# Editing a minibinder against a Spiroplasma Panacea domain protein

The target is the antitoxin SocA-like Panacea domain-containing protein from Spiroplasma.

Target sequence: MFFYSKKDFISYLLNLMSKLQSEMPNLKITQIQIQKTIYIIYAYYLLYRTPICNINFETWRWGPVIYELWKEQTKYKGNNVPLDFDEKLYEKYLELWNNEVRICEVIIRFLMKLKTWDIVKICHEQTPWKKFYRPNRKNLMKDEDIINFHKVSSDNLFSYLNFILIKENLF

Starting binder sequence: MTIDEAYPAVAYLFRRDPNEEAREDAEVVIREARRLVRTDPSGARRYRRMIRELERLIREYDRR

A model of the two together, with the target as the first chain:
Amino acid sequence: MFFYSKKDFISYLLNLMSKLQSEMPNLKITQIQIQKTIYIIYAYYLLYRTPICNINFETWRWGPVIYELWKEQTKYKGNNVPLDFDEKLYEKYLELWNNEVRICEVIIRFLMKLKTWDIVKICHEQTPWKKFYRPNRKNLMKDEDIINFHKVSSDNLFSYLNFILIKENLF
Amino acid sequence: MTIDEAYPAVAYLFRRDPNEEAREDAEVVIREARRLVRTDPSGARRYRRMIRELERLIREYDRR
């Protein structure tokens, strides 16, 4: 599964999140959860599968961020972000990449059930964020930074993603 | 996936977000560790430590 455009990758994942949002109407999906979920899936594929696309994440106080997505969603503040489900797009990707869609759905379902504070804290612990974060600066994290961090650090989050995918027979 | 990979990950997530699914995952690791105590004596002290820690986390969760 590969995307030439980060916009198309983001749209793909937002569509999967919108499907979950419709299935679980009491589930609150905040912009912070969206940003961290996109980062974690991006990093998981980079580290343990095949690279999806190329994204340089900005380092913010709350962890890795895609600026243009934050700009679009900041108006919702800490509230639920309403997402529009595109069934035709979903069925297209399900036909093209059935296994990868299922993997992303399992990961999304796990991450969206975490409290916002817990997902932020996990990202701080399991990403190179601490090395790059500076107050008043928006330093970029590259793929190389992510890869090098995980050579020398514990991968507890990503190892747990492997554990749950093995349970689902998707690893 | 080995128990040495699974235990740290399961314990980490259970500490961060205690919930019923995390509890069930801890039970899976406990079952495997108990089997390994019997089948791999050279690691038995390590496996028993994993069991004790996960059982402690389960007791804390069950009291909530």
């Amino acid at each position: 599964m590969f995307f030439y455009s980060k916009k198309d990758f983001i749209s793909y994942l937002l569509n999967l999140m919108s499907k979950l949002q419709s299935e679980m109407p009491n589930l609150k999906i905040t912009q912070i959860q969206i940003q961290k979920t996109i980062y974690i899936i991006y990093a998981y594929y980079l580290l343990y599968r095949t690279p999806i696309c190329n994204i340089n994440f900005e380092t913010w106080r709350w962890g890795p961020v895609i600026y243009e997505l934050w700009k679009e969603q900041t108006k919702y503040k800490g509230n639920n972000v309403p997402l529009d489900f595109d069934e035709k797009l979903y069925e297209k990707y399900l036909e093209l990449w059935n296994n990868e869609v299922r993997i992303c759905e399992v990961i999304i379902r796990f991450l969206m059930k975490l409290k916002t504070w817990d997902i932020v804290k996990i990202c701080h612990e399991q990403t190179p964020w601490k090395k790059f974060y500076r107050p008043n600066r928006k330093n970029l994290m590259k793929d190389e930074d992510i890869i090098n961090f995980h050579k020398v650090s514990s991968d507890n989050l990503f190892s747990y993603l492997n554990f749950i995918l093995i349970k689902e027979n998707l690893f | 996936m080995t128990i040495d990979e699974a235990y740290p990950a399961v314990a980490y997530l259970f500490r961060r977000d205690p919930n019923e699914e995390a509890r069930e995952d801890a039970e899976v690791v406990i079952r495997e560790a108990r089997r390994l105590v019997r089948t791999d004596p050279s690691g038995a002290r390590r496996y028993r430590r994993m069991i004790r820690e996960l059982e402690r986390l389960i007791r804390e969760y069950d009291r909530r």

All structures and binding outcomes here are computed predictions, not measurements.

## Ala9 to Phe, Tyr12 to Gln, Arg16 to Ala

On the binder's first helix, Ala9 rests against target Asn156, Ser159 and Tyr160. Binder Tyr12 touches target Gln126 and Asn156 and hydrogen-bonds to Glu125, which also forms a salt bridge with binder Arg16. After these three edits, how well does this binder bind?

Result: Probably far less well than before. No reliable bound arrangement emerges. Crowding at position 9 and loss of the Glu125 contacts are both plausible causes.

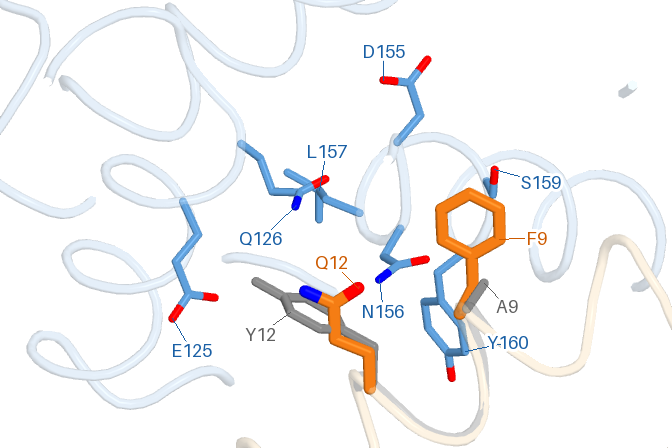
Ala9 to Phe and Tyr12 to Gln, overlaid on the earlier pose, with old side chains gray, new ones orange and target residues, including Glu125, Asn156 and Tyr160, blue. These views use one predicted model apiece and draw its polar contacts as dashes; a bond that most other predictions lack is treated as absent in the text.

## Met1 to Ile, Ala9 to Lys, Asp17 to Tyr

Binder Met1 lies across target Ser159, Asn162, Phe163 and Ile166, sharing Ser159 with binder Ala9. The binder's loop residue Asp17 touches target Leu114, near the like-charged Asp118. True or false: this variant would outperform the starting design.

Result: False, it is predicted to underperform badly. The binder cannot be placed with confidence, so contacts cannot show which edit is responsible.

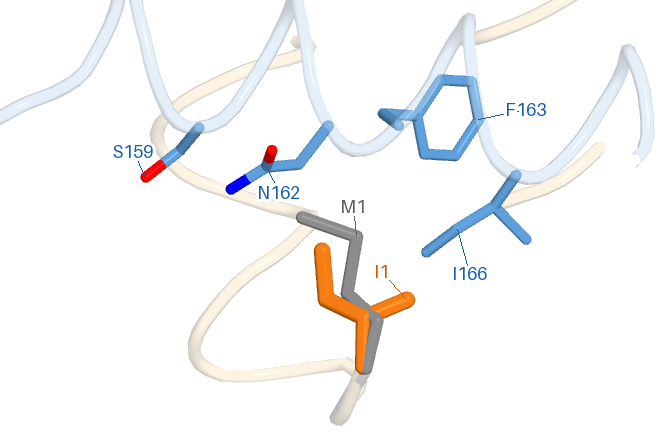
Met1 to Ile, overlaid on the earlier pose beside target Ser159, Asn162, Phe163 and Ile166.

## Leu13 to Ile

Binder Leu13, in the first helix, meets the aromatic rings of target Phe110 and Tyr160. Is binding gained or reduced with isoleucine here?

Result: Gained, by a large predicted margin, and the edit is carried forward. Ile13 touches the same residues, so its partners alone do not explain the gain. Branching closer to the backbone may fit these rings better.

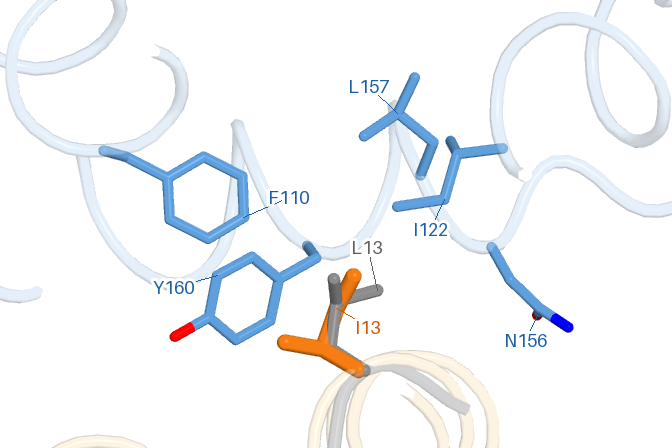
Leu13 to Ile among target Phe110, Ile122, Leu157 and Tyr160.

## Met1 to Val

At the binder's N-terminus, Met1 spans target Ser159, Asn162, Phe163 and Ile166. What happens to affinity when valine replaces it?

Result: Predicted affinity falls sharply, so Met1 stays. Val1 keeps target Asn162 and Ile166 but loses Ser159 and Phe163, and binder Arg16 now sits near the like-charged target Lys121. Valine is probably too short to cover this stretch of target helix.

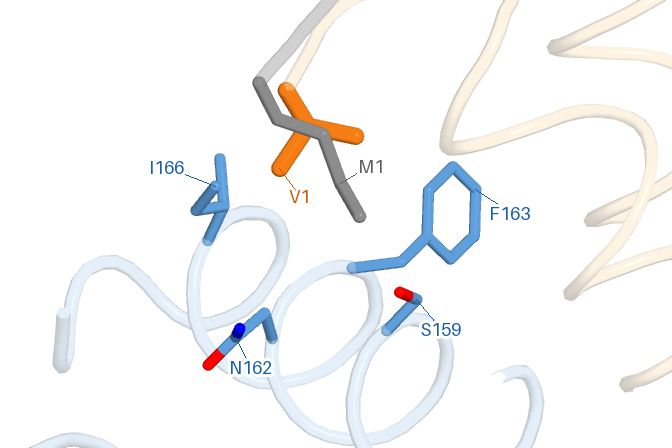
Met1 to Val beside target Ser159, Asn162, Phe163 and Ile166.

## Glu5 to Trp, Ala6 to Ser, Arg16 to Gly

Binder Glu5 only grazes target Ser159, while binder Ala6 sits against target Phe163. Binder Arg16 touches target Ile122 and pairs with Glu125. After these edits, how well does the binder bind?

Result: Probably much less well, with no dependable model of the complex. Serine puts a polar group beside an aromatic ring, and glycine removes a side chain and may loosen the helix, but the three edits' effects cannot be separated.

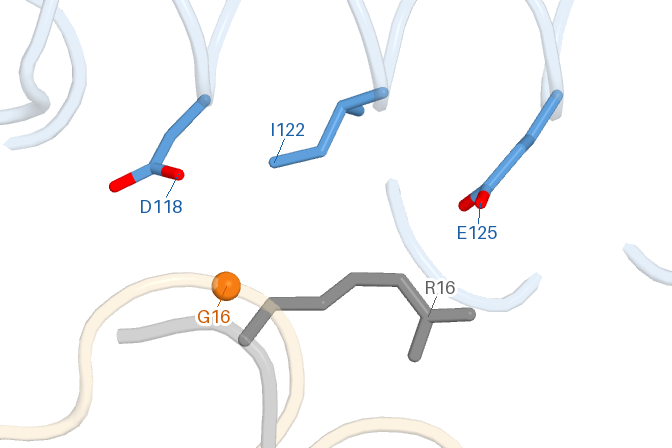
Arg16 to Gly, overlaid on the earlier pose near target Asp118, Ile122 and Glu125.

## Val28 to Ile

Val28, on the binder's second helix, touches target Phe163. True or false: the isoleucine variant would outperform the best design so far.

Result: True, it is predicted to outperform it, and Ile28 is kept alongside Ile13. The partner is still target Phe163, and the extra carbon may fill the space beside its ring more fully.

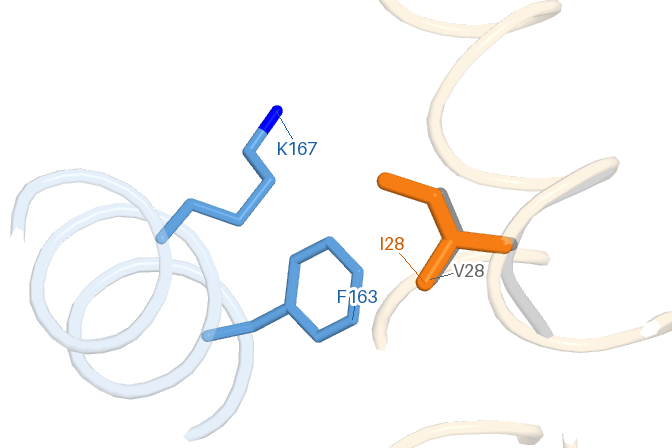
Val28 to Ile with target Phe163 and Lys167.

## Tyr12 to Lys, Ala33 to Leu, Val37 to Ala

Binder Tyr12 now lies against target Ile122, Gln126 and Asn156 and hydrogen-bonds to Glu125. Ala33 and Val37, in the binder's second helix, make no lasting target contact. Is binding gained or reduced with these edits?

Result: Greatly reduced in the prediction, and none is kept. Lys12 forms a salt bridge with target Glu125 and retains Asn156, but loses Ile122 and Gln126. Binder Ala6 loses target Phe163, and binder Arg16 meets target Ile122 close to the positive Lys121. A charge pair seems a poor substitute for the ring, though the other edits may contribute.

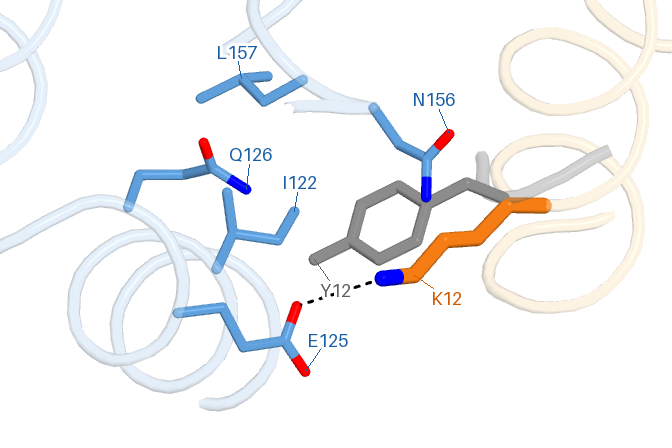
Tyr12 to Lys among target Ile122, Glu125, Gln126 and Asn156.

## Ile13 to Lys

Binder Ile13 makes hydrophobic contact with target Phe110 and Tyr160. What happens to affinity when lysine is introduced here?

Result: Computed affinity falls steeply, and Ile13 stays. Lys13 reaches both rings, but binder Ala9 loses target Asn156, binder Tyr12 loses target Gln126, and binder Arg16 presses against target Ile122 and the like-charged Lys121. A charge in this nonpolar spot is probably costly and unsettles its neighbors.

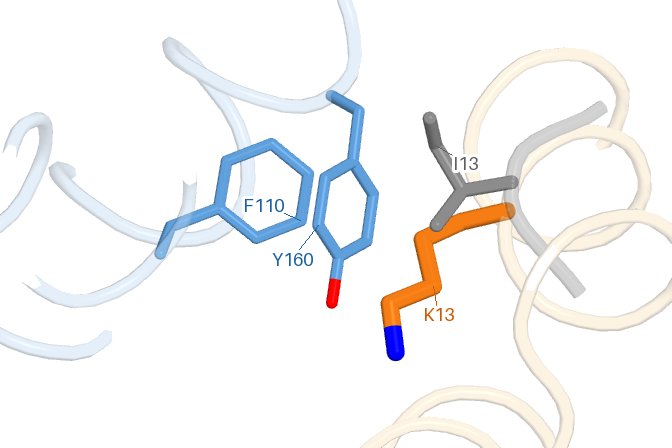
Ile13 to Lys with target Phe110 and Tyr160.

## Ala9 to Trp, Tyr12 to Asn, Arg16 to His

Binder Ala9 faces target Asn156, Ser159 and Tyr160. Binder Tyr12 covers target Ile122, Gln126 and Asn156, and shares target Glu125 with binder Arg16. How well does the binder bind after these edits?

Result: Probably far less well, and the variant is dropped. Its position on the target is uncertain. As with Phe9 earlier, a large ring may not fit, but both variants also change positions 12 and 16.

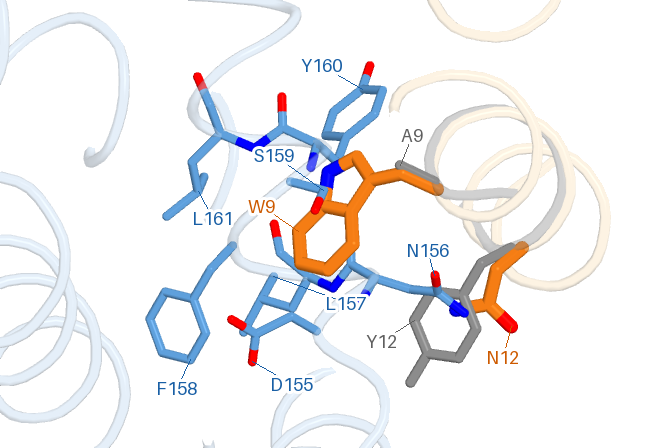
Ala9 to Trp and Tyr12 to Asn, overlaid on the earlier pose near target Asn156, Ser159 and Tyr160.

## Ile13 to Val

Binder Ile13 touches target Phe110 and Tyr160, and valine offers the same branching with one carbon fewer. True or false: this variant would outperform the best design so far.

Result: False, it is expected to underperform, so Ile13 remains. Val13 still meets both rings, but binder Ala9 loses target Asn156 and binder Arg16 approaches target Lys121. In this design, the smaller side chain may let the helix settle less favorably.

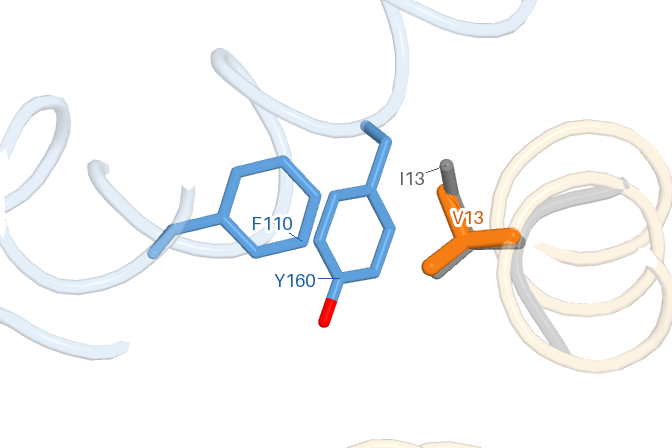
Ile13 to Val with target Phe110 and Tyr160.

## Tyr12 to Phe, Asp25 to Asn, Ile58 to Leu

Binder Tyr12 hydrogen-bonds to target Glu125. Asp25, on the binder's second helix, touches target Tyr160 and Phe163, with a hydrogen bond to Tyr160 and a salt bridge to Lys167. Ile58, on the binder's third helix, has no regular target partner. Is binding gained or reduced with these edits?

Result: Neither; predicted binding is about unchanged, and the edits are not adopted. Phe12 loses the hydrogen bond but still covers target Ile122, Gln126 and Asn156. Binder Asn25 hydrogen-bonds to target Tyr160 and Lys167 and touches Phe163. Unless the edits offset each other, neither the hydroxyl at 12 nor the charge at 25 seems essential.

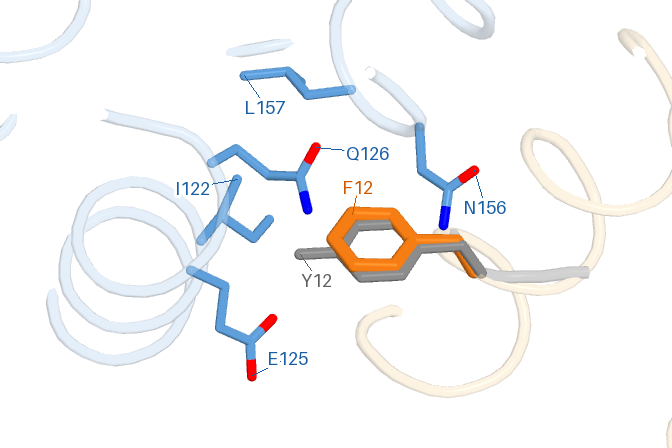
Tyr12 to Phe among target Ile122, Glu125, Gln126 and Asn156.

## Pro8 to Asn, Ala9 to Gly, Arg16 to Leu

Binder Pro8 brushes target Asn156, binder Ala9 rests on target Asn156, Ser159 and Tyr160, and binder Arg16 forms its salt bridge with target Glu125. What happens to affinity when all three change?

Result: Predicted affinity rises, and all three edits are carried forward. Leu16 trades the salt bridge for packing against target Asp118, Lys121 and Ile122, while binder Asn8 and Gly9 only skim the surface. Leucine may suit the nonpolar parts of those side chains, and it brings no positive charge near Lys121. Replacing proline could also help the helix, so no single edit can take the credit.

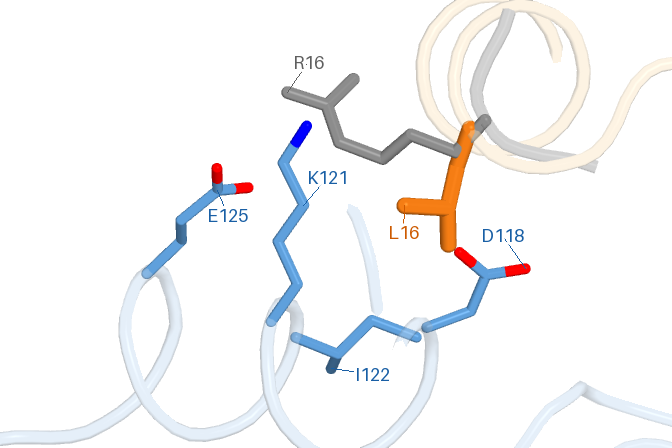
Arg16 to Leu beside target Asp118, Lys121, Ile122 and Glu125.

## Met1 to Val, Tyr12 to Asn, Asp25 to Met

Binder Met1 and Asp25 both touch target Phe163, with Asp25 also bonding to target Tyr160 and Lys167. Binder Tyr12 covers the patch around target Gln126. After these edits, how well does this binder bind?

Result: Probably far less well; no trustworthy binding mode is found, and the edits are discarded. Val1 alone already carries a large penalty in an earlier design, so it is one suspect.

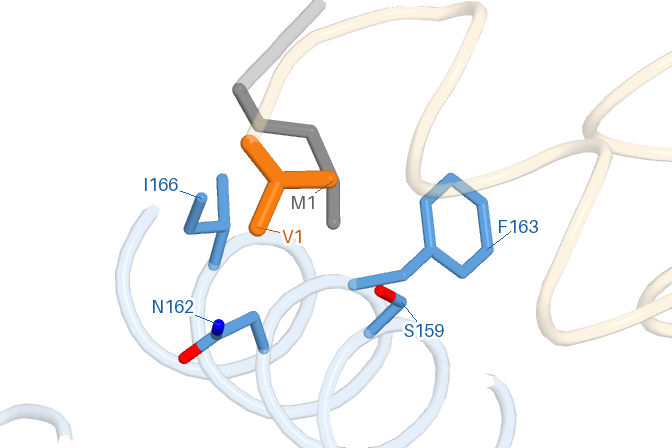
Met1 to Val near target Ser159, Asn162, Phe163 and Ile166.

## Tyr12 to Asn

Binder Tyr12 contacts target Ile122, Glu125, Gln126 and Asn156. True or false: with asparagine here as its only edit, the variant would outperform the best design so far.

Result: False, it is predicted to fall far short, and Tyr12 stays. Asn12 touches only target Asn156. Together with the tolerated Phe12 variant, this suggests that the broad aromatic ring is what matters.

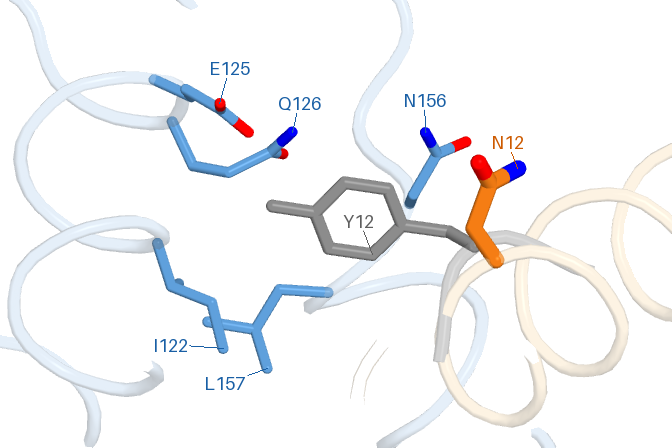
Tyr12 to Asn among target Ile122, Glu125, Gln126 and Asn156.

## Tyr12 to Lys, Ile13 to Val, Asp25 to Gly

Binder Tyr12 reaches from target Ile122 to Asn156, binder Ile13 meets target Phe110 and Tyr160, and binder Asp25 engages target Tyr160, Phe163 and Lys167. Is binding gained or reduced with these edits?

Result: Predicted binding is greatly reduced, and the variant is set aside. No credible complex is available to inspect. Losing the ring at 12 is a likely contributor, and glycine may destabilize the second helix.

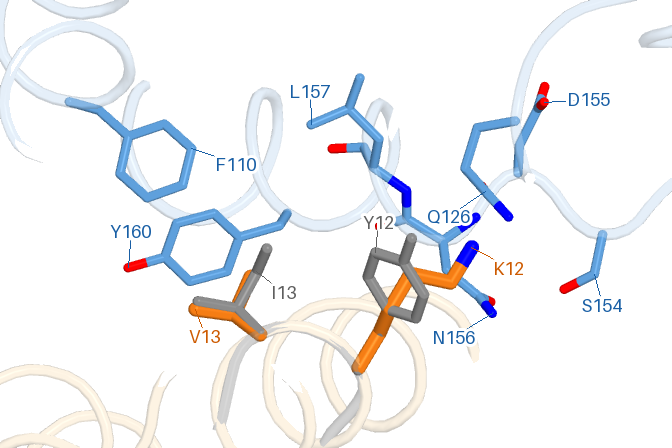
Tyr12 to Lys and Ile13 to Val, overlaid on the earlier pose near target Phe110, Gln126, Asn156 and Tyr160.

## Glu27 to Leu

Glu27, in the binder's second helix, makes no consistent contact with the target. What happens to affinity when leucine takes its place?

Result: Modelled affinity holds roughly steady, and Glu27 is retained. Leu27 finds no stable partner either, which probably explains the small effect.

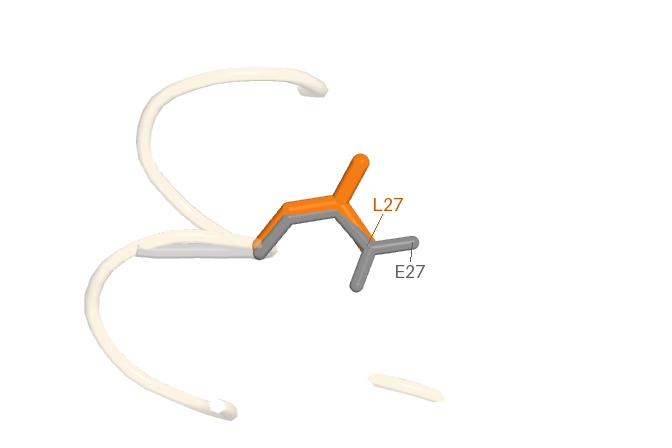
Glu27 to Leu, with no target residue near enough to draw.

## Ile13 to Val, alongside Asn8, Gly9 and Leu16

Binder Ile13 still touches target Phe110 and Tyr160, but its helix now carries Asn8, Gly9 and Leu16. After the edit to valine in this setting, how well does the binder bind?

Result: Probably about as well as before, and Ile13 is kept. Val13 contacts both rings. Its earlier penalty comes with binder Arg16 nearing target Lys121, a repulsion that Leu16 cannot produce. That may explain the difference, although positions 8 and 9 differ too.

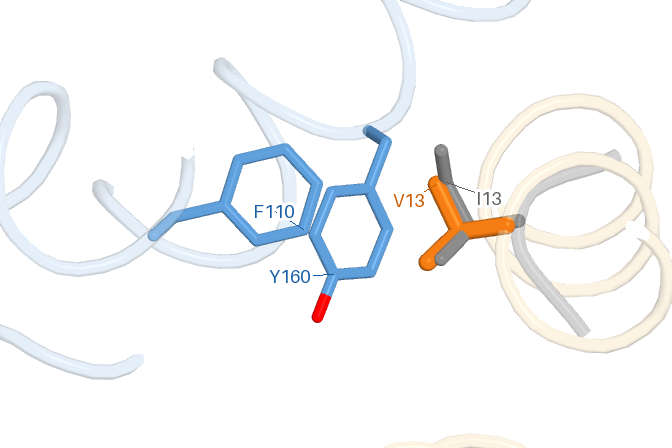
Ile13 to Val beside target Phe110 and Tyr160.

## Asp25 to Met

Binder Asp25 hydrogen-bonds to target Tyr160, touches Phe163 and forms a salt bridge with Lys167. True or false: the methionine variant would outperform the best design so far.

Result: False, the two are predicted to roughly tie, and Asp25 stays. Met25 lies against target Tyr160, Phe163, Ile164 and Lys167, and binder Ile28 gains contact with Lys167. The added packing seems to make up for the lost polar bonds.

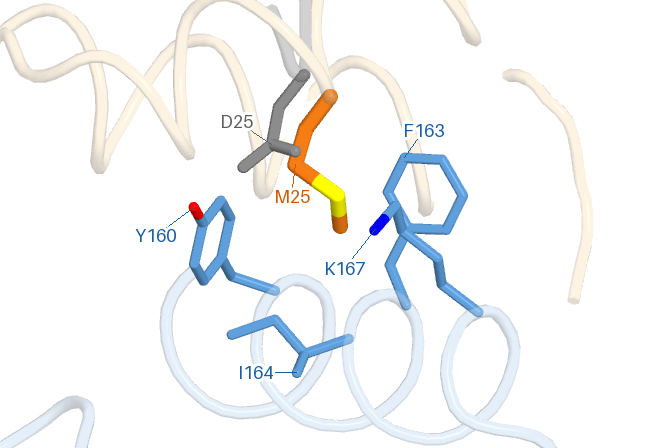
Asp25 to Met among target Tyr160, Phe163, Ile164 and Lys167.

## What this target wants from a binder

The best design overall carries Pro8 to Asn, Ala9 to Gly, Leu13 to Ile, Arg16 to Leu and Val28 to Ile. It is predicted to bind far better than the start, with a confidently modelled interface.

Final binder sequence: MTIDEAYNGVAYIFRLDPNEEAREDAEIVIREARRLVRTDPSGARRYRRMIRELERLIREYDRR

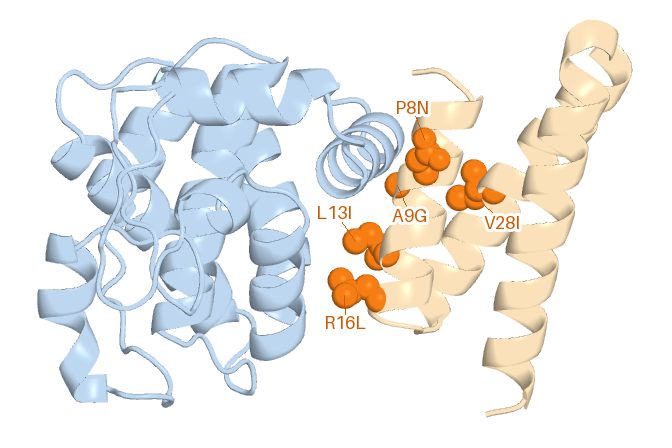
The whole final complex, with the target pale blue, the binder pale orange and side chains that differ from the start as orange spheres.

The predictions favor close, largely nonpolar packing around target Phe110, Tyr160 and Phe163. Binder position 13 does best with isoleucine, which valine matches only in the later design. Target Phe163 is surrounded by binder Met1, Ala6, Val10, Asp25, Ile28 and Val29, and both the long Met1 and Ile28 are preferred to valine.

Toward target Ile122 and Gln126, the predictions favor an aromatic ring at binder position 12. Leucine at 16 is favored in combination with Asn8 and Gly9. Salt bridges appear replaceable: position 25 accepts aspartate, methionine or, alongside other edits, asparagine.

The edits to avoid are those that shorten binder Met1 to valine, remove the ring at 12 or put lysine at 13. Large side chains at 9 also look risky, though they appear only together with other edits.